# Nanobody mutations against a DUF7683 domain-containing protein from Tellurirhabdus

Target sequence: MALDTEDPGPIQRVVSVFEKESSQFVKLIPLQHFSLEKYKATFDVPANDPSMHEFYEISPEHMPLFRDENIGFAFDEHIYYVECARIEKESSA

Starting nanobody, numbered sequentially along the chain: QVQLQESGGGLVQPGGSLRLSCAASGSSIRGKQMGWYRQAPGKQREPVAISNPDGSTEYAEPVKGRFTISRDNAQNKVYLQMNSLKPEDTAVYYCWLFDRSKFTLSWGQGTQVTVSS

Predicted complex (target, then binder):
């Protein structure tokens, strides 16, 4: 899907994973199924971020959104966020 | 800016093997999360194998025991060894790299794998 944007390039919606105790980054999980409408209906998205470009912490009540993502949530050990990663454009070496 | 170039795809009979290669330039692969996705005609791109910076690996259920992801830091490459190939493995295979410091994803252009008798 092509993005119609003035930004430095298209984005990839992702889940970022951090250790709860240490805050160390664990891994990134690219989302297979993102729907802005469904996500905005579930997360408390402020009016000044209508496209969900900020990061949003995932809580157990959000689990229906991730049913088809094959993510093994372990909230007692990890913190999870929905956020955007930029897709790096190819350039001449 | 990272560039990824896949190679090693092709036509193979069921039960055969292929080794995919992903050459990275513009950044070291050391410390980066890398992996392989695939996309079959008419389907969404799906994960295949992931190599984490800490040496751990993860595989999608349909490929466990048949595919192995590995790294060669000296050559700045990531590989996907595919054994016991099946027609349902037919897809374009994409290499990807996540650079945490820039919070960017880089995708290769893909290499076609076709498994047919």
């Amino acid at each position: 899907m092509a993005l119609d944007t003035e930004d430095p390039g298209p984005i990839q919606r992702v889940v970022s994973v951090f250790e709860k105790e240490s805050s160390q980054f664990v891994k990134l999980i690219p989302l297979q199924h993102f729907s802005l409408e469904k996500y905005k209906a579930t997360f408390d998205v402020p009016a000044n971020d209508p496209s969900m470009h900020e990061f949003y912490e995932i809580s157990p009540e959000h689990m229906p959104l991730f049913r088809d993502e094959n993510i093994g949530f372990a909230f007692d050990e990890h913190i999870y966020y929905v956020e955007c990663a930029r897709i790096e454009k190819e350039s001449s070496a | 800016q990272v560039q990824l170039q896949e190679s090693g795809g092709g036509l193979v009979q069921p039960g055969g093997s292929l080794r995919l290669s992903c050459a990275a330039s513009g950044s070291s692969i050391r410390g980066k999360q890398m992996g392989w996705y695939r996309q079959a005609p008419g389907k969404q791109r799906e994960p295949v194998a992931i190599s984490n910076p800490d040496g751990s690996t993860e595989y999608a259920e349909p490929v466990k025991g048949r595919f192995t992801i590995s790294r060669d830091n000296a050559q700045n490459k990531v590989y996907l060894q595919m054994n016991s190939l099946k027609p349902e493995d037919t897809a374009v295979y994409y290499c990807w790299l996540f650079d945490r410091s820039k919070f960017t994803l880089s995708w290769g252009q893909g290499t076609q794998v076709t498994v047919s008798s």

All structures and binding outcomes described here came from computational prediction, with none measured experimentally.

## F103M

In the nanobody's CDR3, F103 lay against target residues L28, E83, C84 and A85, and its backbone hydrogen-bonded to R86. Mutating it to methionine left predicted affinity essentially unchanged, and the starting design remained the current lead. M103 kept E83, A85 and the backbone bond but lost L28 and C84, while nanobody Q109 reached target E90. A flexible hydrophobic chain was apparently an adequate substitute.

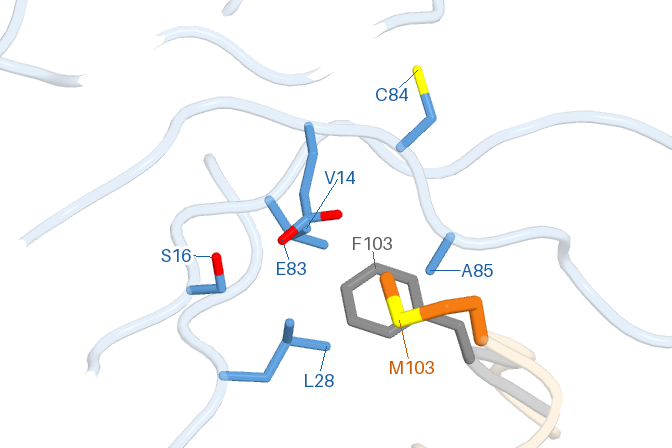
F103M beside target L28, E83 and A85, with the old side chain in gray, the new one in orange and target residues in blue. Here and below, any dashes link polar atoms that lie close in one sampled model; some don't hold up in repeat predictions, and the text doesn't count them.

## F103W

The next candidate placed tryptophan on the same target patch, spanning L28 and E83 to A85. Predicted affinity rose, and this became the current lead. W103 retained the R86 backbone bond, extended to S16 and F25, and hydrogen-bonded to E83 and the C84 backbone. The indole probably suited this partly polar surface because it combines a broad ring with a hydrogen-bond donor.

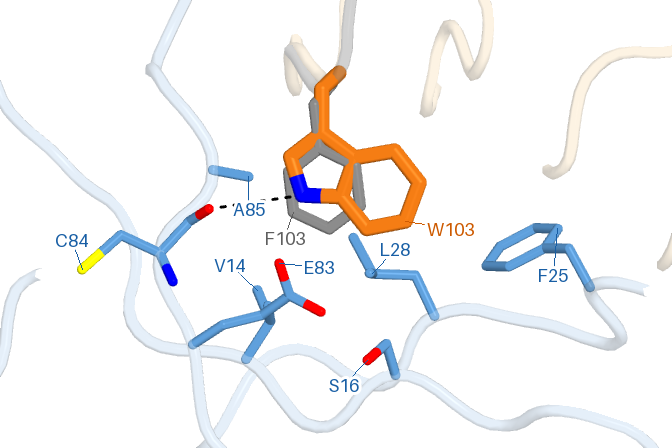
F103W among target S16, F25, L28, E83 and C84.

## F98M

CDR3 residue F98, which rested on target F25 and L28, was changed to methionine. The candidate ranked far worse than the lead and yielded no reliable complex. A flexible chain may have been unable to replace a flat ring against these hydrophobic residues.

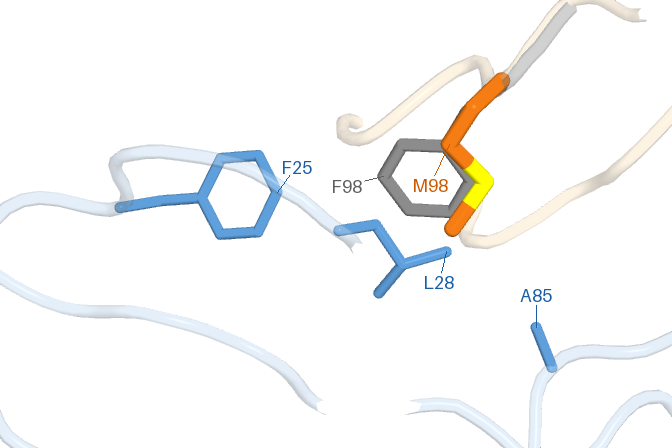
F98M overlaid on the lead's pose, near target F25 and L28.

## N52L and W103F

These mutations replaced CDR2 residue N52, which grazed target K27, and returned W103, on the patch around E83, to phenylalanine. Predicted affinity fell sharply, and no binding mode could be assigned with confidence. Reversion removed the indole's hydrogen-bond donor, but the starting design had formed an interface with F103. That implicated N52L as well, although the marginal contact of N52 did not explain why.

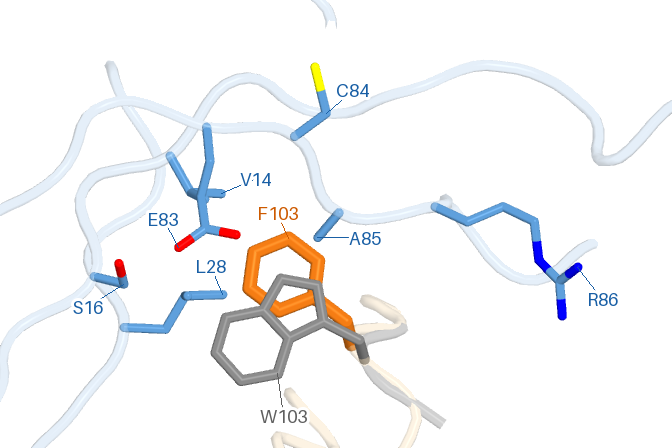
W103F superimposed on the lead's pose, with target L28, E83, C84 and A85.

## L105M

L105 in CDR3 touched target Q12, L28 and P30, and its backbone paired with R86 and E88. Methionine here was predicted to impair binding, so leucine stayed. M105 preserved all these interactions, and nanobody Q1 gained a hydrogen bond to the target S91 backbone. The contacts did not account for the decline, though a branched, less flexible side chain may fit better.

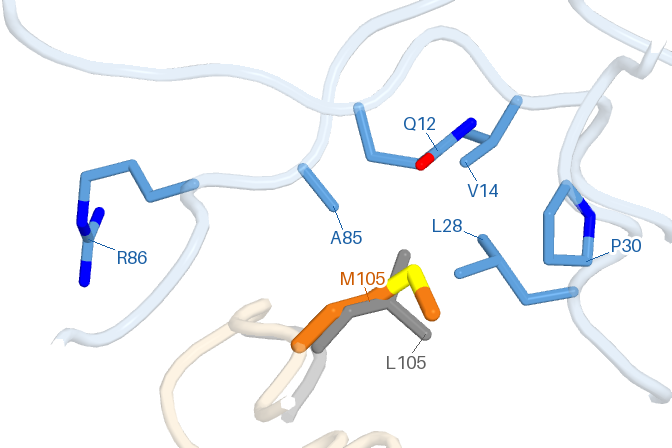
L105M next to target Q12, L28 and P30.

## E58L and W96F

In the lead, CDR2 residue E58 formed a salt bridge with target K27, and CDR3 residue W96 lay against P30. Changing them to leucine and phenylalanine was predicted to diminish binding greatly, leaving the placement of the nanobody uncertain. Loss of the charge pair, a smaller ring against proline, or both could have been responsible.

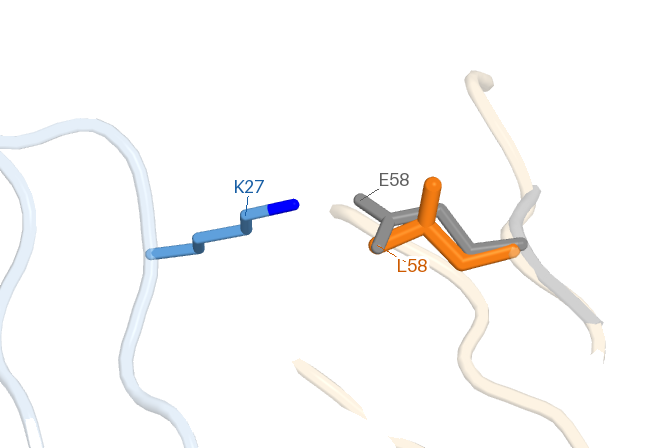
E58L mapped onto the lead's pose, opposite target K27.

## F98Y

This mutation added a hydroxyl to the nanobody ring that contacted target F25 and L28. The candidate was predicted to bind much worse. Y98 kept both partners and reached A85, but nanobody W103 lost S16, F25 and L28 and instead touched target F55. The hydroxyl seemed to disturb the neighboring tryptophan, suggesting little spare room between the rings.

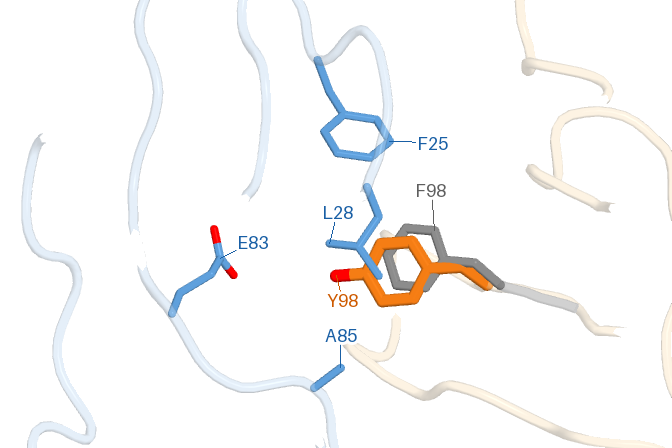
F98Y with target F25, L28, E83 and A85.

## Q33L

Q33 in CDR1 contacted target K27 and L28 and hydrogen-bonded to the L28 backbone. With leucine in its place, predicted affinity fell steeply. L33 touched only K27, and a new backbone bond from nanobody Q1 to target E88 did not compensate. Leucine has no amide, so it probably left the edge of the target strand without a polar partner.

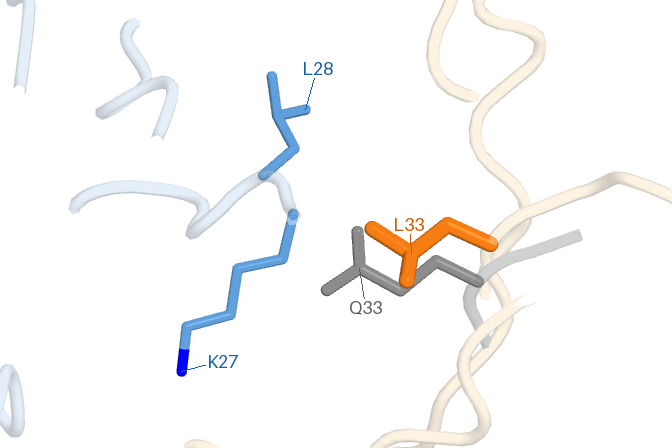
Q33L alongside target K27 and L28.

## R100S and S106H

Both mutations fell in CDR3, where R100 leaned on target F25 and S106 only brushed E88. Together they ranked worse than the lead and were dropped. S100 still touched F25 and H106 packed against E88, but nanobody L105 lost target P30. A small shift of the loop may have been the cause, though it could not be assigned to either mutation.

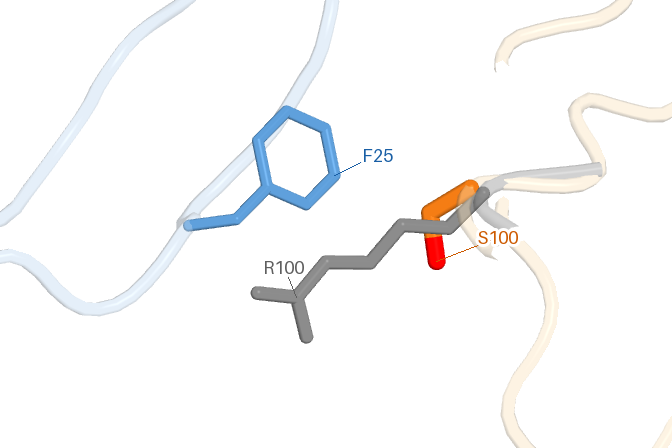
R100S beside target F25.

## E58Q

Nanobody E58, the salt-bridge partner of target K27, was replaced by its neutral counterpart, glutamine. This was predicted to impair binding severely. Q58 remained against K27 without the salt bridge. Because the side chains are nearly identical in size, the result pointed to the negative charge as the important feature.

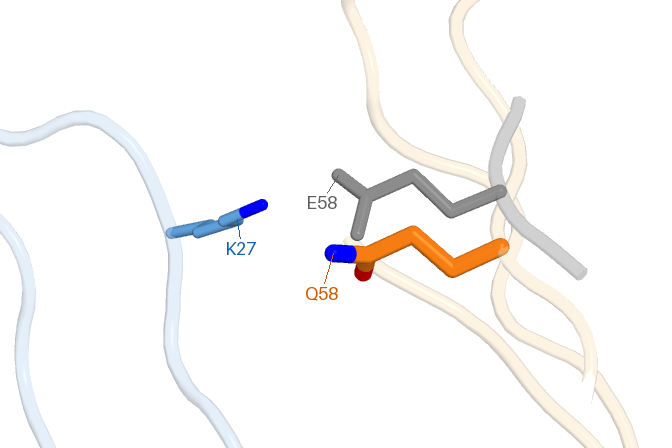
E58Q facing target K27.

## F98L

Leucine was substituted for nanobody F98 at its contact with target F25 and L28. The candidate ranked far below the lead, with no dependable bound structure. Taken with the methionine and tyrosine results, this suggested that hydrophobicity or aromaticity alone was insufficient, and that the site favored an unsubstituted phenyl ring.

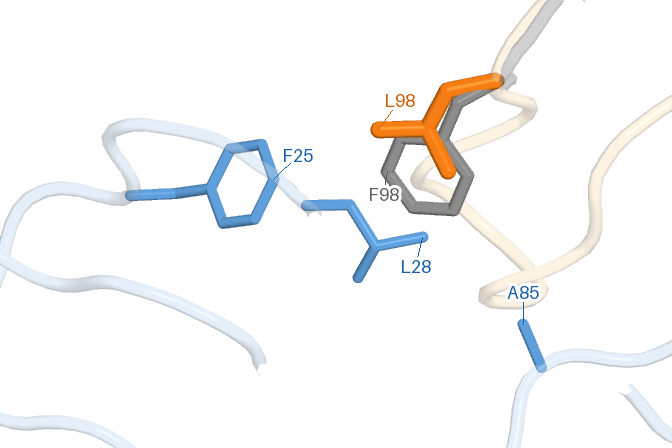
F98L placed on the lead's pose, near target F25, L28 and A85.

## W103A

Nanobody W103 covered target S16, F25, L28, E83 and A85 and hydrogen-bonded to E83, C84 and R86. Truncation to alanine caused a large fall in predicted affinity, and the complex was no longer confidently modelled. A methyl group presumably left most of this surface uncovered.

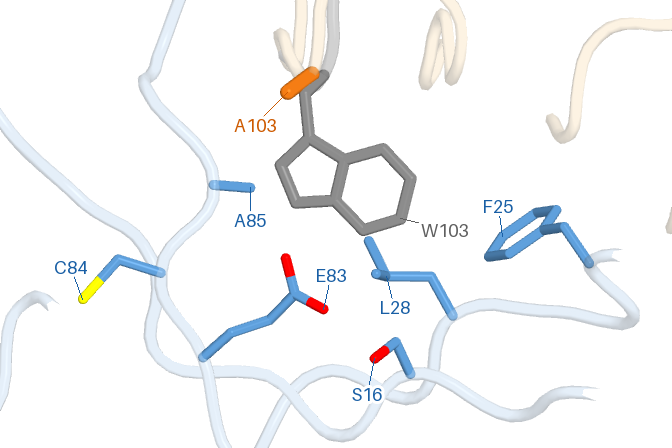
W103A with target S16, F25, L28, E83 and A85.

## L105R

This candidate put arginine in place of nanobody L105, which sat against target Q12, L28 and P30. It was predicted to bind far worse, and no convincing pose emerged. A long, charged side chain was probably hard to accommodate against the nonpolar L28 and P30.

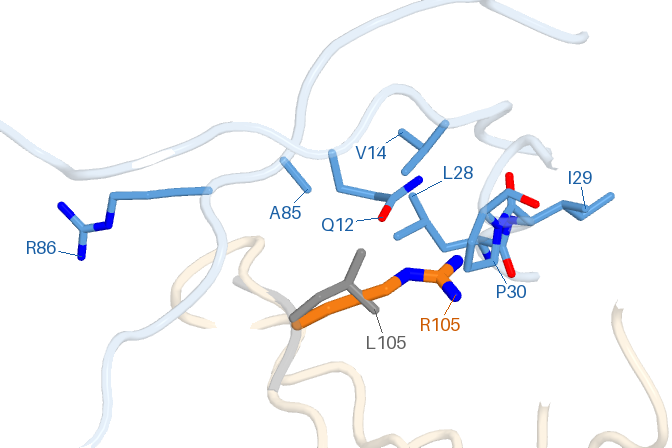
L105R overlaid on the lead's pose, among target Q12, L28 and P30.

## W103I

Isoleucine replaced the nanobody tryptophan that stretched from target F25 to E83. Predicted affinity dropped markedly, and the binding mode was unresolved. Since methionine had matched phenylalanine here, loss of aromaticity was an incomplete explanation. The shorter, β-branched isoleucine may have lacked the necessary reach.

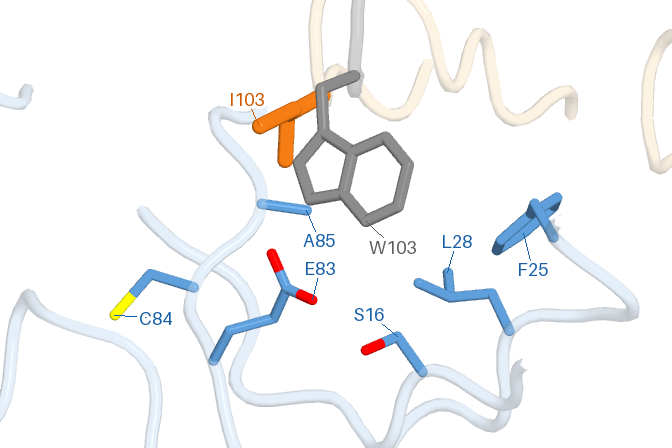
W103I near target F25, L28, E83 and A85.

## L105G and S106Y

Nanobody L105 contacted target Q12, L28 and P30 while pairing with the R86 and E88 backbone, and its neighbor S106 skimmed E88. Mutation to glycine and tyrosine, respectively, ranked much worse and produced no trustworthy complex. Glycine would remove the side-chain packing and loosen the backbone, while tyrosine might crowd E88. Their effects could not be separated.

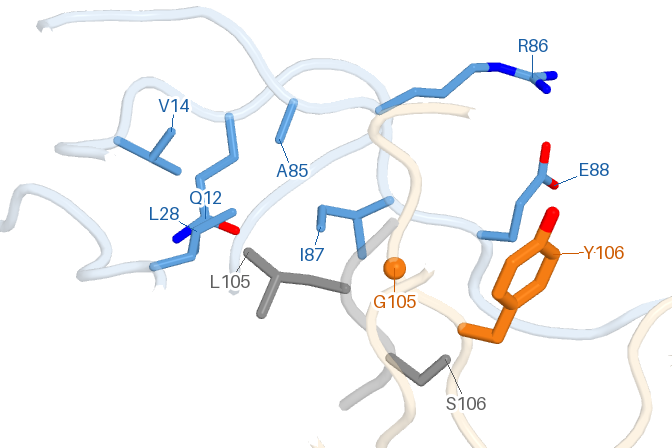
L105G and S106Y with target Q12, L28, R86 and E88.

## T104D and L105F

CDR3 residue T104, lying against target R86, became aspartate, and L105, beside Q12, L28 and P30, became phenylalanine. The pair was predicted to diminish binding substantially, with no well-supported pose. Aspartate might have complemented R86, but it favors extended strands less than threonine does, and phenylalanine may have been too bulky. Either could have disrupted the backbone pairing.

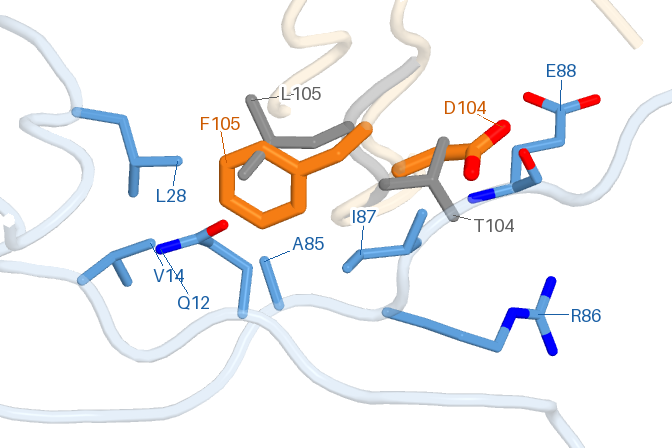
L105F and T104D superimposed on the lead's pose, with target Q12, L28 and R86.

## T104K

Here nanobody T104, next to target R86, was changed alone to lysine. The candidate ranked far worse and could not be placed reliably on the target. Repulsion from R86 was plausible, as was loss of a β-branched residue between the backbone-paired positions 103 and 105.

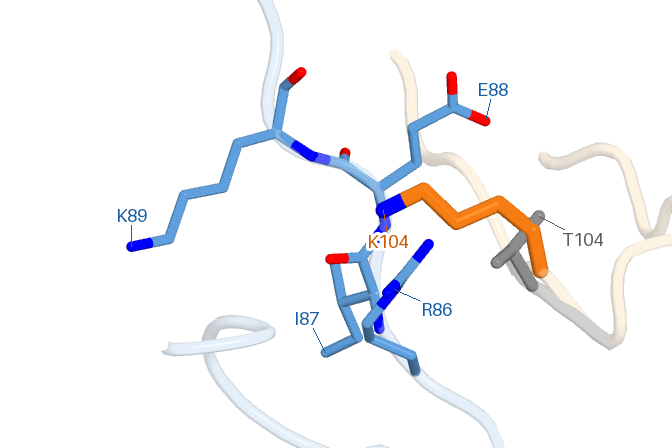
T104K mapped onto the lead's pose, near target R86, E88 and K89.

## K102R

K102 in CDR3 made only glancing contact with target E88. Arginine at this position was predicted to boost binding, and the candidate became the current lead, carrying W103 forward. R102 formed a salt bridge with E88, which nanobody T104 now also touched. With the charge unchanged, the gain probably reflected the longer reach and planar hydrogen-bonding group of arginine.

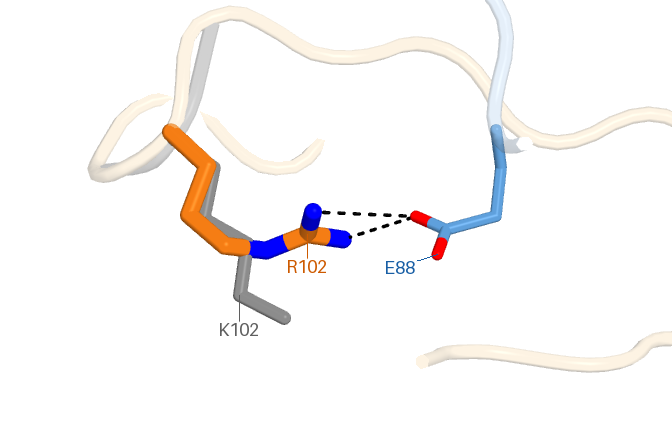
K102R opposite target E88.

## R100D and L105I

Nanobody R100, resting on target F25, was mutated to aspartate, and L105, against Q12, L28 and P30, to isoleucine. The combination was predicted to improve binding and became the current lead. D100 still contacted F25. I105 kept Q12, L28 and the backbone bonds to R86 and E88 but exchanged P30 for A85, while framework residue P47 lost target Q32. Isoleucine's preference for strands may have supported the pairing, although neither mutation was tested alone and the contacts showed no clear benefit from D100.

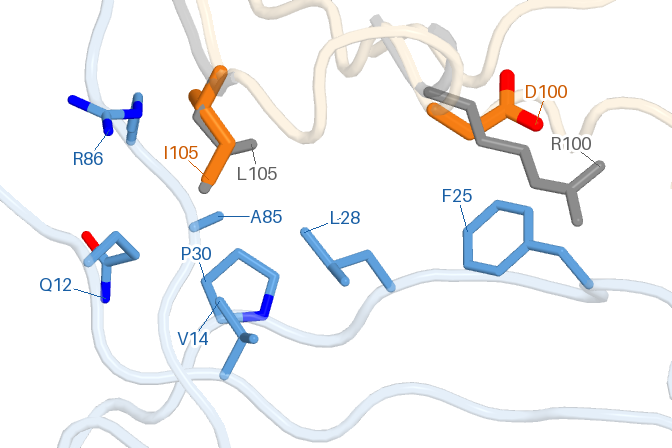
L105I and R100D with target Q12, F25, L28, P30 and A85.

## Final design and target preferences

The best design overall carried R100D, K102R, F103W and L105I. It ranked far better than the starting nanobody, and its interface was predicted with confidence.

Final sequence: QVQLQESGGGLVQPGGSLRLSCAASGSSIRGKQMGWYRQAPGKQREPVAISNPDGSTEYAEPVKGRFTISRDNAQNKVYLQMNSLKPEDTAVYYCWLFDDSRWTISWGQGTQVTVSS

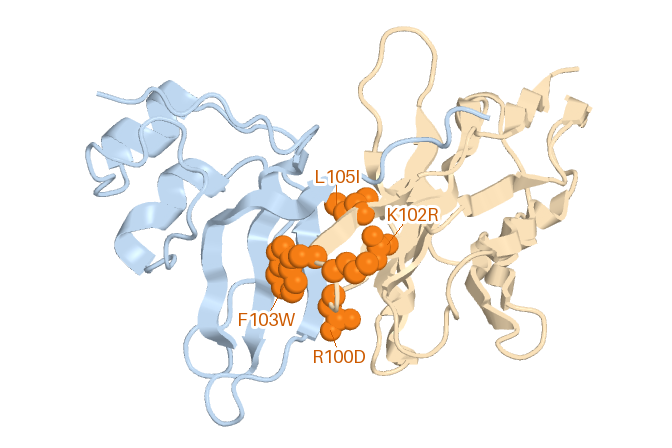
The final complex, with the target in pale blue, the nanobody in pale orange and the mutated side chains as orange spheres.

The predictions favored a CDR3 whose backbone paired with target R86 and E88 through positions 103 and 105. Its preferred side chains were tryptophan at 103 for packing and hydrogen bonding near E83, phenylalanine at 98 against F25 and L28, threonine at 104, and a branched aliphatic residue at 105. Around this core, they favored R102 paired with target E88, E58 paired with K27, and Q33 bonded to the L28 backbone. W96 remained against P30 but was never varied alone, and D100 was supported only together with I105.

The models argued against neutralizing the nanobody's E58, removing the amide of Q33, or replacing F98 even with close analogues. They also disfavored short side chains at 103, positive charge at 104 or 105, methionine at 105 and, less directly, leucine at 52.